# Minibinder design against a cyclic nucleotide-binding domain-containing protein from Bacteroidales

Target sequence: MDSMYDVLLQLPIFQGVSRNKISELIEKMKFHFLKYPDGEKIVTSGEECNHLKFLISGEIRSELITQNEKMRITELIQAPNVIAPDHLFGRDTYFPANLYAVGTVGIMQIEKASVIQMLQEEPIFLINLLNILSRRSQKALESFTALSSNDLKERLAFWVLSLTQQKSVDIRIICKQKDLYAFFGVQRSVFLSTLDELKEDGIIDYNAKEIIILDRSRLKDMLLGTSKDDF

Starting binder sequence: SIYDRVKQEIKKQIPGLSGEILIVIIEDIFFILLTAKDPTEEFKKVLEEDFPELSPEQRKKILEIAKEAFEEMDDEVNNN

A model of the two together, with the target as the first chain:
């Protein structure tokens, strides 16, 4: 049987942390254990993020809706994982997406105050969290600058990859085609020609209502430069 | 917290259990709670296979404490 340690040690925030330290944290900190049945909403977009949440078992469907409400990006997030660690601190501490249980989901979570105590007492957690946050910031900057590229394939790749988790599956972009090519600032014919090329290569499928990412890894290979591993 | 309640109840009903074994048992309870389709049956197997130092009476006491924790978690989700 796998242990709690085996699951948690797969997460970047616990990288380099001993089993004894993890046991001390679980005993010392006020962890909460939550179980969600299939289909239940775990968090609502815009809900205040007061806990650091760990996906221990099961799968979560994430639904991100853009501010203009014209685009919906969904993905399937698999355990083990951490949920929205970049929305626990800062000025805007709200969940960015709706999260739904797919099958039975097991969550372990701790209050923000306990996270602060953990970071103060154990420098490795502070360093791991800073690295996680820094990588996300660097990814966001690179994605922003890539949107000025003349290469639509590259812009689409950066955009999708910046909005989705590494190794996530069943990624879908649900949007009217006109809203997408307007967003990218290209003519309809250029947009559809680009999608057809990606479809011919087996990277995506699409129809009038959605784009389905069939091979996230190959989409990542389209990125230029040295930051591919962060996507 | 439910973790603390489980810990204290095991300590109460099985005084003299080593702290190291107690910690492992509690961690197994909550891992099984989060991962198993049938937590009670899975934990019963774990108690028999991984804790040979426990008597059958001690295993029964721990299993009953764990079953209450499993039921409490189900009620919390359903009532929220």
């Amino acid at each position: 049987m796998d242990s709690m340690y085996d699951v948690l040690l797969q997460l970047p925030i616990f990288q380099g942390v001993s089993r004894n330290k993890i046991s001390e944290l679980i005993e010392k900190m006020k962890f909460h254990f939550l179980k969600y049945p299939d289909g239940e909403k775990i968090v609502t977009s815009g809900e205040e993020c007061n806990h650091l949440k760990f996906l221990i078992s099961g799968e979560i469907r994430s639904e991100l809706i853009t501010q203009n409400e014209k685009m919906r990006i969904t993905e399937l997030i698999q355990a083990p994982n951490v949920i929205a660690p970049d929305h626990l601190f800062g000025r805007d501490t709200y969940f960015p997406a709706n999260l739904y249980a797919v099958g039975t989901v097991g969550i372990m979570q701790i209050e923000k105050a306990s996270v602060i105590q953990m970071l103060q007492e154990e420098p490795i957690f502070l360093i791991n969290l800073l690295n996680i946050l820094s990588r996300r910031s660097q990814k966001a900057l690179e994605s922003f600058t890539a949107l000025s590229s003349n290469d639509l394939k590259e812009r689409l790749a950066f955009w999708v990859l910046s909005l989705t988790q590494q190794k996530s599956v069943d990624i879908r972009i649900i949007c009217k085609q006109k809203d997408l090519y307007a967003f990218f600032g290209v003519q309809r014919s250029v947009f559809l020609s680009t999608l057809d090329e990606l479809k011919e290569d087996g990277i995506i499928d699409y129809n009038a209502k959605e784009i389905i990412i069939l091979d996230r890894s190959r989409l990542k290979d389209m990125l230029l430069g040295t930051s591919k591993d962060d996507f | 917290s439910i973790y603390d309640r489980v810990k204290q109840e095991i300590k109460k009903q099985i005084p003299g259990l080593s702290g190291e074994i107690l910690i492992v048992i509690i961690e197994d309870i909550f891992f099984i709670l989060l991962t198993a389709k049938d937590p009670t049956e899975e934990f019963k197997k774990v108690l028999e296979e991984d804790f040979p130092e426990l008597s059958p009476e001690q295993r029964k006491k721990i299993l009953e404490i764990a079953k209450e924790a499993f039921e409490e978690m189900d009620d919390e989700v359903n009532n929220n």

All structures and binding effects described here were predicted by computation, and none was measured experimentally.

## Asp4 to Leu, Leu33 to Tyr and Thr35 to Ala

The first variant changed binder Asp4 to Leu, Leu33 to Tyr and Thr35 to Ala, and was predicted to strengthen binding. In the first helix, Leu4 rested against target Glu27, which the aspartate had only grazed. In the second helix, Tyr33 kept the backbone hydrogen bond to target Lys35 and added side-chain packing against it, while Ala35 gave up most of the threonine's contact with target Ser57.

Removing a negative charge beside a glutamate and laying a ring along a lysine's hydrocarbon stem could both have helped, although their effects were not separated. All three mutations were carried into the baseline, the best design so far.

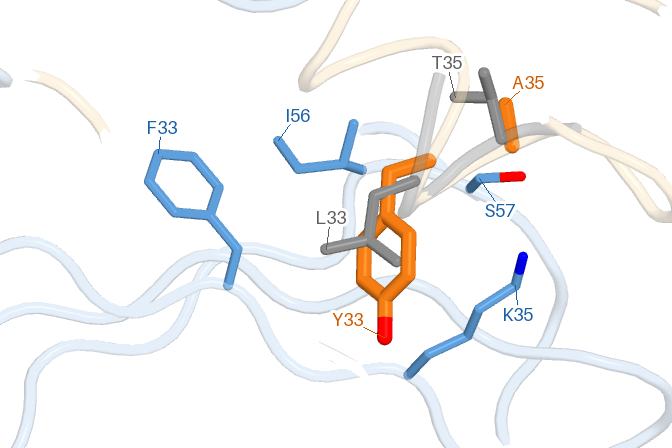
Leu33 to Tyr and Thr35 to Ala near target Phe33, Lys35, Ile56 and Ser57, with old side chains in gray, new ones in orange and target residues in blue. In every panel, a dashed line is a polar contact in that particular model; only those that persist from model to model count as bonds in the text.

## Lys7 to Leu, Ile23 to Leu and Phe30 to Met

Mutating Lys7 to Leu, Ile23 to Leu and Phe30 to Met produced a large predicted loss. In the baseline, Lys7 formed a salt bridge with target Glu27, while in the second helix Ile23 lay against target Arg19 and Phe30 against target Met4 and Phe33. The variant could not be placed reliably on the target. Loss of the charge pair or the aromatic ring may have been responsible, and the baseline was retained.

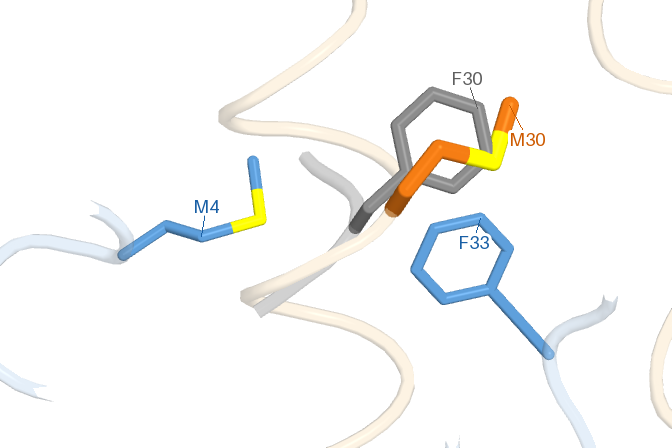
Phe30 to Met, shown with target Met4 and Phe33.

## Leu34 to Ile and Glu42 to Ile

The pairing of Leu34 to Ile with Glu42 to Ile was strongly disfavored by the calculation and was discarded. Leu34, in the second helix, had fitted against target strand residues Phe33, Ile56, Gly106 and Ile107, whereas Glu42, in the third helix, had no consistent target contact. No dependable binding geometry emerged. Isoleucine branches closer to the backbone than leucine and may have fitted this hydrophobic patch poorly, though an effect of Ile42 could not be excluded.

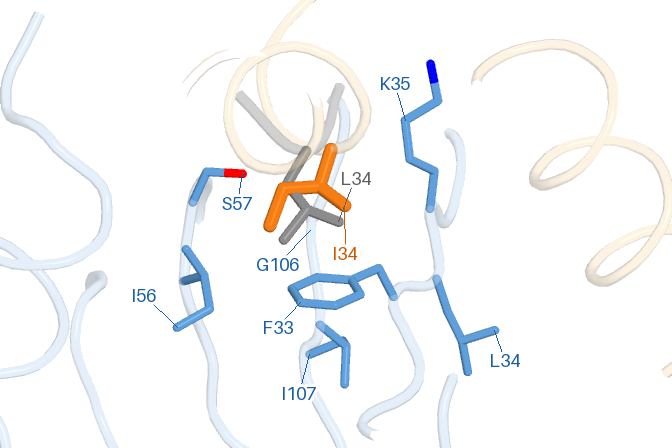
Leu34 to Ile beside target Phe33, Ile56, Gly106 and Ile107.

## Tyr33 to Trp, Glu42 to Tyr and Asn78 to Ile

A variant combining Tyr33 to Trp, Glu42 to Tyr and Asn78 to Ile was a much poorer predicted binder. Only Tyr33 had engaged the target consistently, at Lys35, and the new complex was too uncertain to interpret. Tryptophan may have been too bulky there, or replacing polar residues in the third and fourth helices may have disturbed the binder itself. The baseline stood.

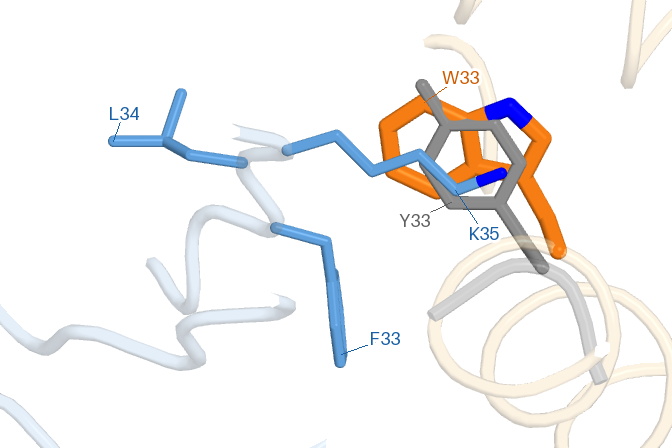
Tyr33 to Trp next to target Phe33, Leu34 and Lys35.

## Glu27 to Leu and Val77 to Gly

Changing binder Glu27 to Leu and Val77 to Gly brought a predicted gain. Leu27, in the second helix, replaced a salt bridge to target Arg19 with nonpolar contact against the same residue. Gly77, in the fourth helix, came marginally into contact with target Leu34, where valine had made no lasting contact. Binder Tyr3 and Ile23 also settled against target Ser23, and binder Val24 against Arg19.

An exposed salt bridge often contributes little because water competes for both charges, so closer packing may have outweighed its loss. Both mutations entered the baseline.

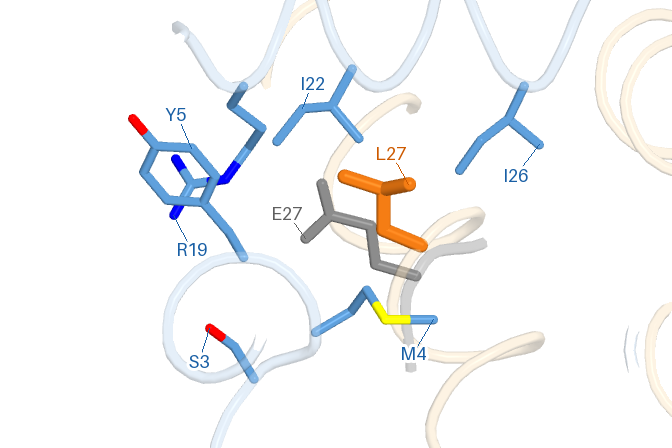
Glu27 to Leu among target Met4, Tyr5, Arg19, Ile22 and Ile26.

## Ile23 to Asn

The single mutation Ile23 to Asn was favored by the calculation and became part of the baseline. Asparagine stayed against target Ser23 but no longer reached Arg19. Further along the helix, binder Leu27 gained contact with target Tyr5 and Ile26, and binder Phe30 with Ile26. Meanwhile, binder Tyr3 lost its hydrogen bond and packing with Ser23, and Val24 left Arg19. The smaller, polar side chain may have suited this polar edge while letting the helix settle onto more hydrophobic surface.

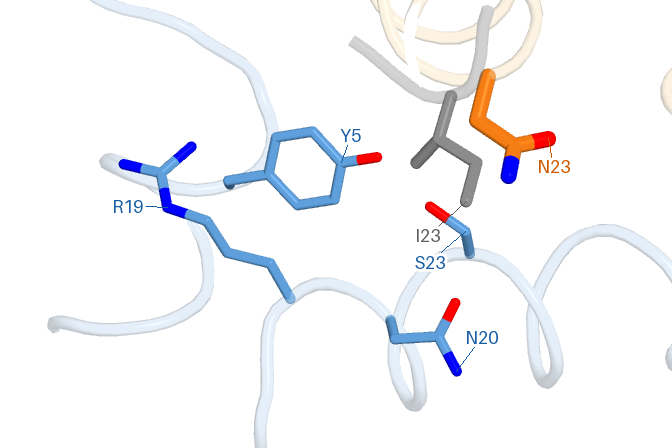
Ile23 to Asn near target Tyr5, Arg19, Asn20 and Ser23.

## Leu4 to Arg, Leu34 to Thr and Ala35 to Thr

Together, Leu4 to Arg, Leu34 to Thr and Ala35 to Thr were predicted to weaken binding greatly. Arg4 only brushed target Glu27 and Lys28, forming no salt bridge in place of the leucine's packing. Thr34 kept contact with target Phe33 and gained a backbone hydrogen bond to Ser57, but lost Ile56, Gly106 and Ile107. Thr35 restored packing against Ser57. A short, polar residue at position 34 probably left the hydrophobic patch underfilled, and none of the mutations was kept.

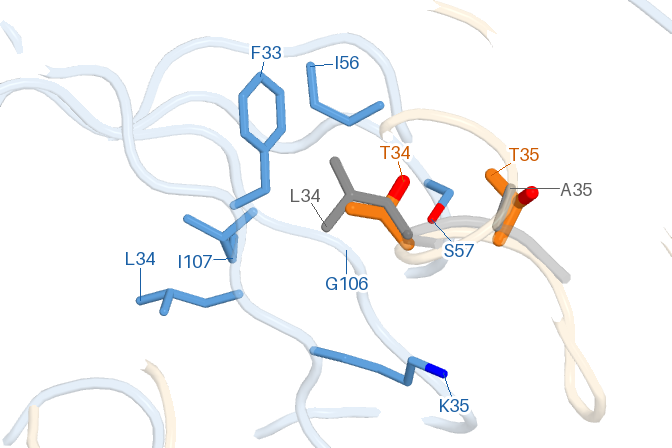
Leu34 to Thr and Ala35 to Thr with target Phe33, Ile56, Ser57, Gly106 and Ile107.

## Lys7 to Arg, Leu34 to Val and Ala35 to Tyr

A large predicted loss followed from Lys7 to Arg, Leu34 to Val and Ala35 to Tyr. The binder shifted on the target, and although arginine preserved the positive charge, the salt bridge to target Glu27 disappeared, as did that residue's contacts with binder Ser1, Tyr3 and Leu4. Val34 added target Leu34 and a backbone hydrogen bond to Ser57 but lost Ile107, while Tyr35 reached target Met1, Val7 and Ile56. Accommodating this large ring may have pulled the first helix away. The baseline was unchanged.

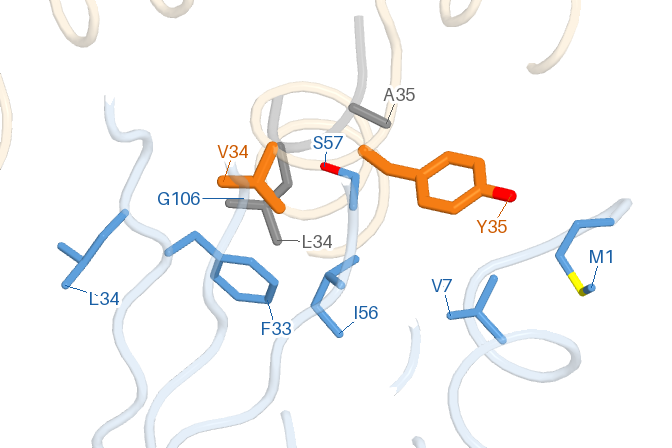
Leu34 to Val and Ala35 to Tyr near target Met1, Val7, Phe33, Ile56 and Ser57.

## Arg59 to Lys

Mutating Arg59 to Lys left predicted binding essentially unchanged. Neither side chain at this fourth-helix position made consistent contact with the target, and the charge was conserved, which probably explained the neutral result. Arg59 was retained.

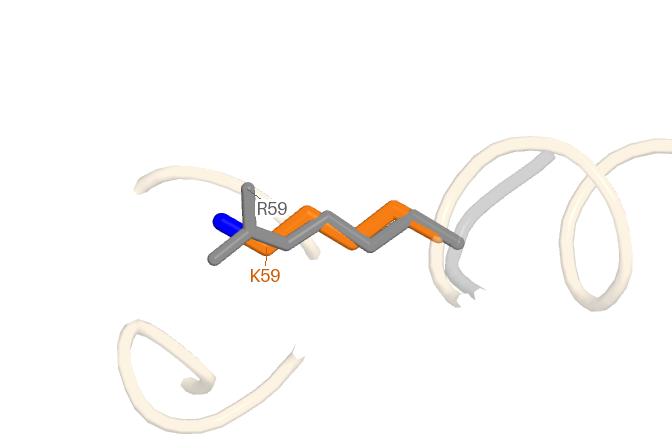
Arg59 to Lys, with no target residue close enough to be drawn.

## Val24 to Asn and Leu27 to Ala

The calculation disfavored Val24 to Asn combined with Leu27 to Ala. Position 24 remained at the fringe of target Tyr5. Ala27 touched target Met4 and Tyr5 but fell short of Ile26, which also lost contact with binder Phe30. Reduced coverage of Ile26 seemed the likelier cause, and the variant was set aside.

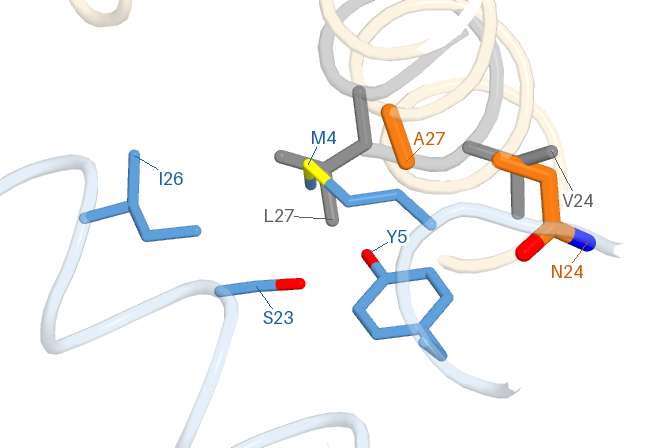
Val24 to Asn and Leu27 to Ala beside target Met4, Tyr5, Ser23 and Ile26.

## Asn23 to Ile, Leu27 to Glu and Ala35 to Ser

The variant carrying Asn23 to Ile, Leu27 to Glu and Ala35 to Ser was a poorer predicted binder. Binder Glu27 recovered its salt bridge with target Arg19 at the expense of contact with Tyr5 and Ile26. Ile23 left target Ser23 and only skimmed Arg19 and Asn20, while Ser35, like alanine, scarcely met target Ser57. The charge pair again appeared less valuable than nonpolar packing, and the baseline was kept.

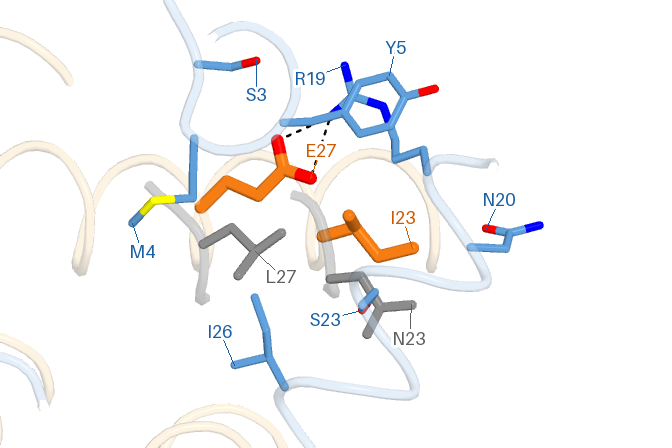
Asn23 to Ile and Leu27 to Glu with target Tyr5, Arg19, Asn20, Ser23 and Ile26.

## Leu27 to Ala

On its own, Leu27 to Ala was predicted to weaken binding and was not adopted. Alanine retained target Tyr5, but both it and binder Phe30 lost Ile26, and a new backbone hydrogen bond from binder Ala36 to target Lys35 evidently did not compensate. This variant isolated the value of leucine, whose length probably allowed it to span Tyr5 and Ile26.

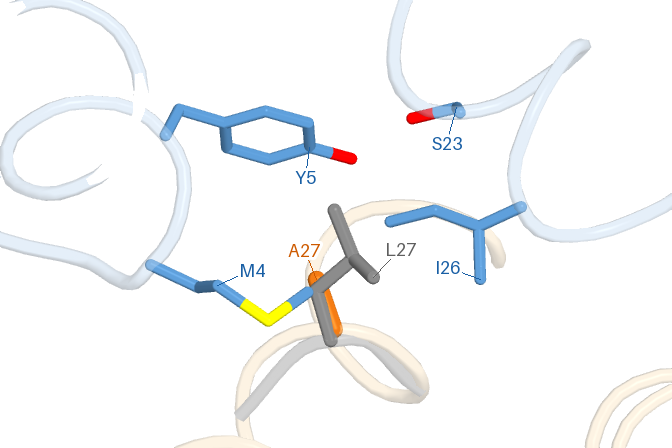
Leu27 to Ala near target Met4, Tyr5, Ser23 and Ile26.

## Ile2 to Gly, Leu34 to Val and Glu76 to Phe

Introducing Ile2 to Gly, Leu34 to Val and Glu76 to Phe gave a far poorer predicted binder. Target Phe33 lost its contacts with binder position 2, in the first helix, and with Met73, in the fourth. Val34 gained the backbone hydrogen bond to target Ser57 but again missed Ile107. Phe76 lay against target His32 and Leu34, where glutamate had only grazed His32. This added surface apparently could not offset the thinner packing around Phe33 and Ile107, so the baseline remained.

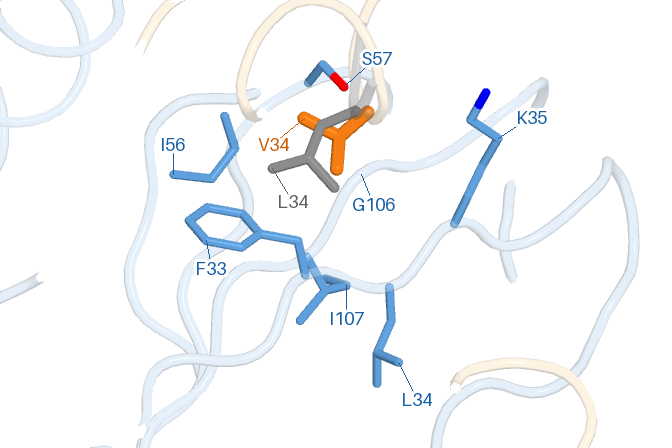
Leu34 to Val with target Phe33, Ile56, Ser57, Gly106 and Ile107.

## Tyr3 to Leu and Lys7 to His

Tyr3 to Leu together with Lys7 to His was heavily disfavored by the calculation and was dropped. In the baseline, Tyr3 covered target Ile26 and Glu27, and Lys7 both lay along Glu27 and paired with its charge. The variant had no reliably modelled position. Leucine offers less surface than tyrosine, and histidine is shorter than lysine and mostly uncharged, so either could have loosened the first helix's hold.

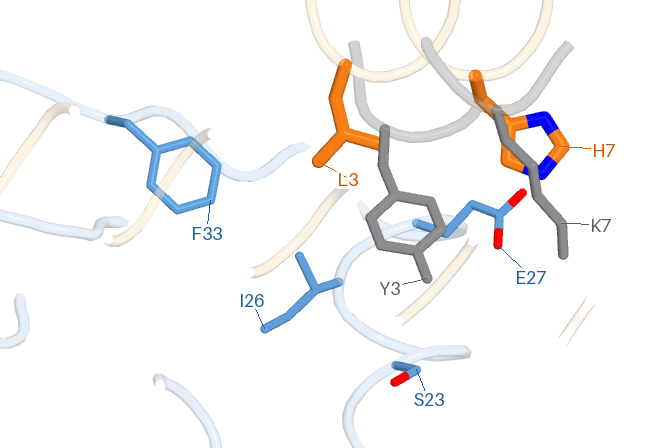
Tyr3 to Leu and Lys7 to His near target Ser23, Ile26, Glu27 and Phe33.

## Leu27 to Val and Asn80 to Arg

Combining Leu27 to Val with Asn80 to Arg resulted in a predicted loss. Val27 contacted target Met4 and Tyr5 but, like alanine, missed Ile26. At the binder's C-terminus, where asparagine had only skirted target Leu34, Arg80 formed a salt bridge with target Glu40, hydrogen-bonded to the backbone of Lys35 and lay against Tyr36. Such contacts from a presumably mobile chain end may have been worth less than the leucine's packing. Neither mutation was carried forward.

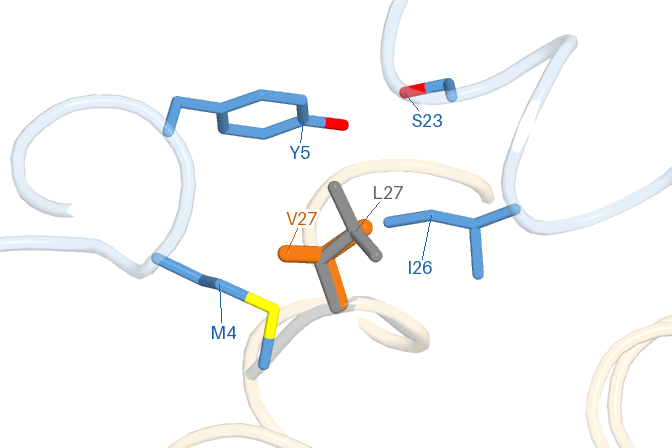
Leu27 to Val beside target Met4, Tyr5, Ser23 and Ile26.

## Phe31 to Tyr, Met73 to Ile and Glu76 to Asp

With Phe31 to Tyr, Met73 to Ile and Glu76 to Asp, the design became a better predicted binder. Tyr31, in the second helix, preserved the ring's contacts with target Met4, Val7 and Ile56 and exchanged Asp2 and Ser3 for Met1. Ile73 stayed against target Phe33, and the shorter Asp76 turned a marginal contact with target His32 into a hydrogen bond.

Binder Leu27 also gained target Met4, Val46 gained Met1, and Ala36 formed a backbone hydrogen bond to Lys35, although binder Phe30 lost Ile26. Fuller coverage of the target's N-terminal methionines and the new hydrogen bonds may each have contributed. All three mutations joined the baseline.

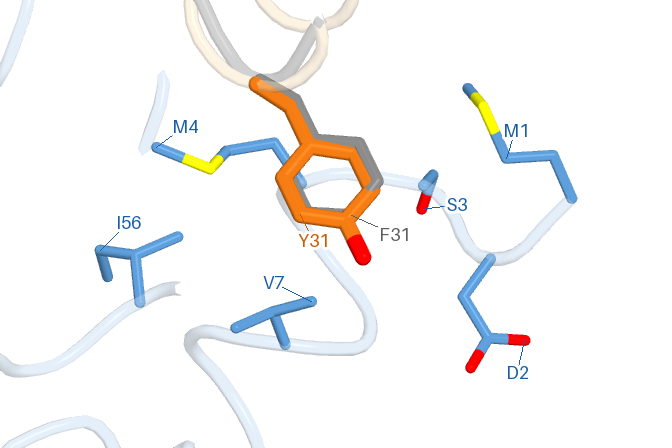
Phe31 to Tyr among target Met1, Asp2, Ser3, Met4, Val7 and Ile56.

## Ile14 to Val, Leu27 to Ala and Ala36 to Pro

The mutations Ile14 to Val, Leu27 to Ala and Ala36 to Pro were predicted to weaken binding severely. Loop position 14 had no consistent target contact before or after, and Ala27 once more lost target Ile26. Pro36, in the loop after the second helix, lost the backbone hydrogen bond to target Lys35 and only brushed Ser57 and Thr104. Binder Asn80 also left target His32 and Gln109. Proline lacks an amide hydrogen and restricts the backbone, which may have compounded the cost of shortening Leu27. The baseline was retained.

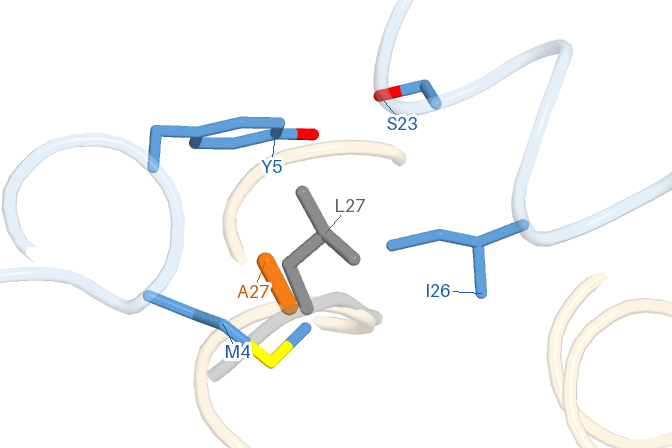
Leu27 to Ala, shown with target Met4, Tyr5, Ser23 and Ile26.

## The resulting design and the target's preferences

The best design was the baseline completed by Phe31 to Tyr, Met73 to Ile and Glu76 to Asp. It also carried Leu4, Asn23, Leu27, Tyr33, Ala35 and Gly77 from earlier variants, had a confidently modelled interface, and was a far better predicted binder than the starting design.

Final binder sequence: SIYLRVKQEIKKQIPGLSGEILNVIILDIFYIYLAAKDPTEEFKKVLEEDFPELSPEQRKKILEIAKEAFEEIDDDGNNN

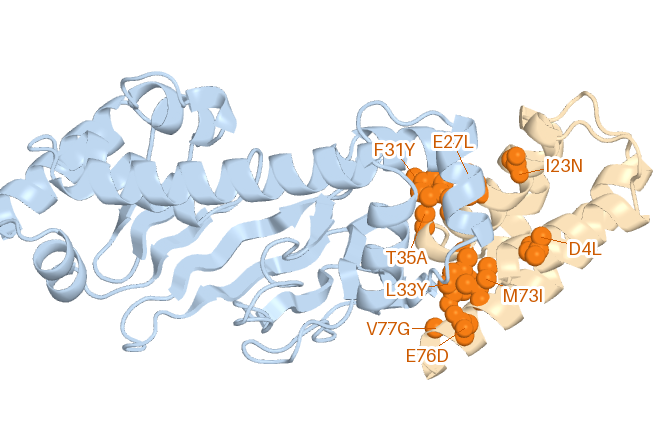
The whole final complex, with the target in pale blue, the binder in pale orange and side chains that differ from the start as orange spheres.

The predictions favored an interface built on hydrophobic packing by the binder's second helix. Leucine was preferred at position 27, spanning target Met4, Tyr5 and Ile26, and at position 34, against target Phe33, Ile56, Gly106 and Ile107. The best design placed aromatic rings at position 30 against target Phe33, at 31 against Met1, Met4, Val7 and Ile56, and at 33 along Lys35. Around this core, the calculations favored polar Asn23 beside target Ser23, and designs with Tyr3, Leu4 and Lys7 gathered around target Glu27, a small residue at 35, and Ile73 and Asp76 meeting target Phe33 and His32.

The predictions argued against short or charged side chains at binder position 27 and β-branched ones at 34. They also disfavored variants that replaced Lys7, Tyr3 or Phe30, or introduced Trp33, Tyr35 or Pro36. Most of these preferences came from combined mutations, with only Asn23 over isoleucine and Leu27 over alanine shown in isolation. Overall, the calculations favored keeping the target's hydrophobic patches filled over adding salt bridges or hydrogen bonds at their expense.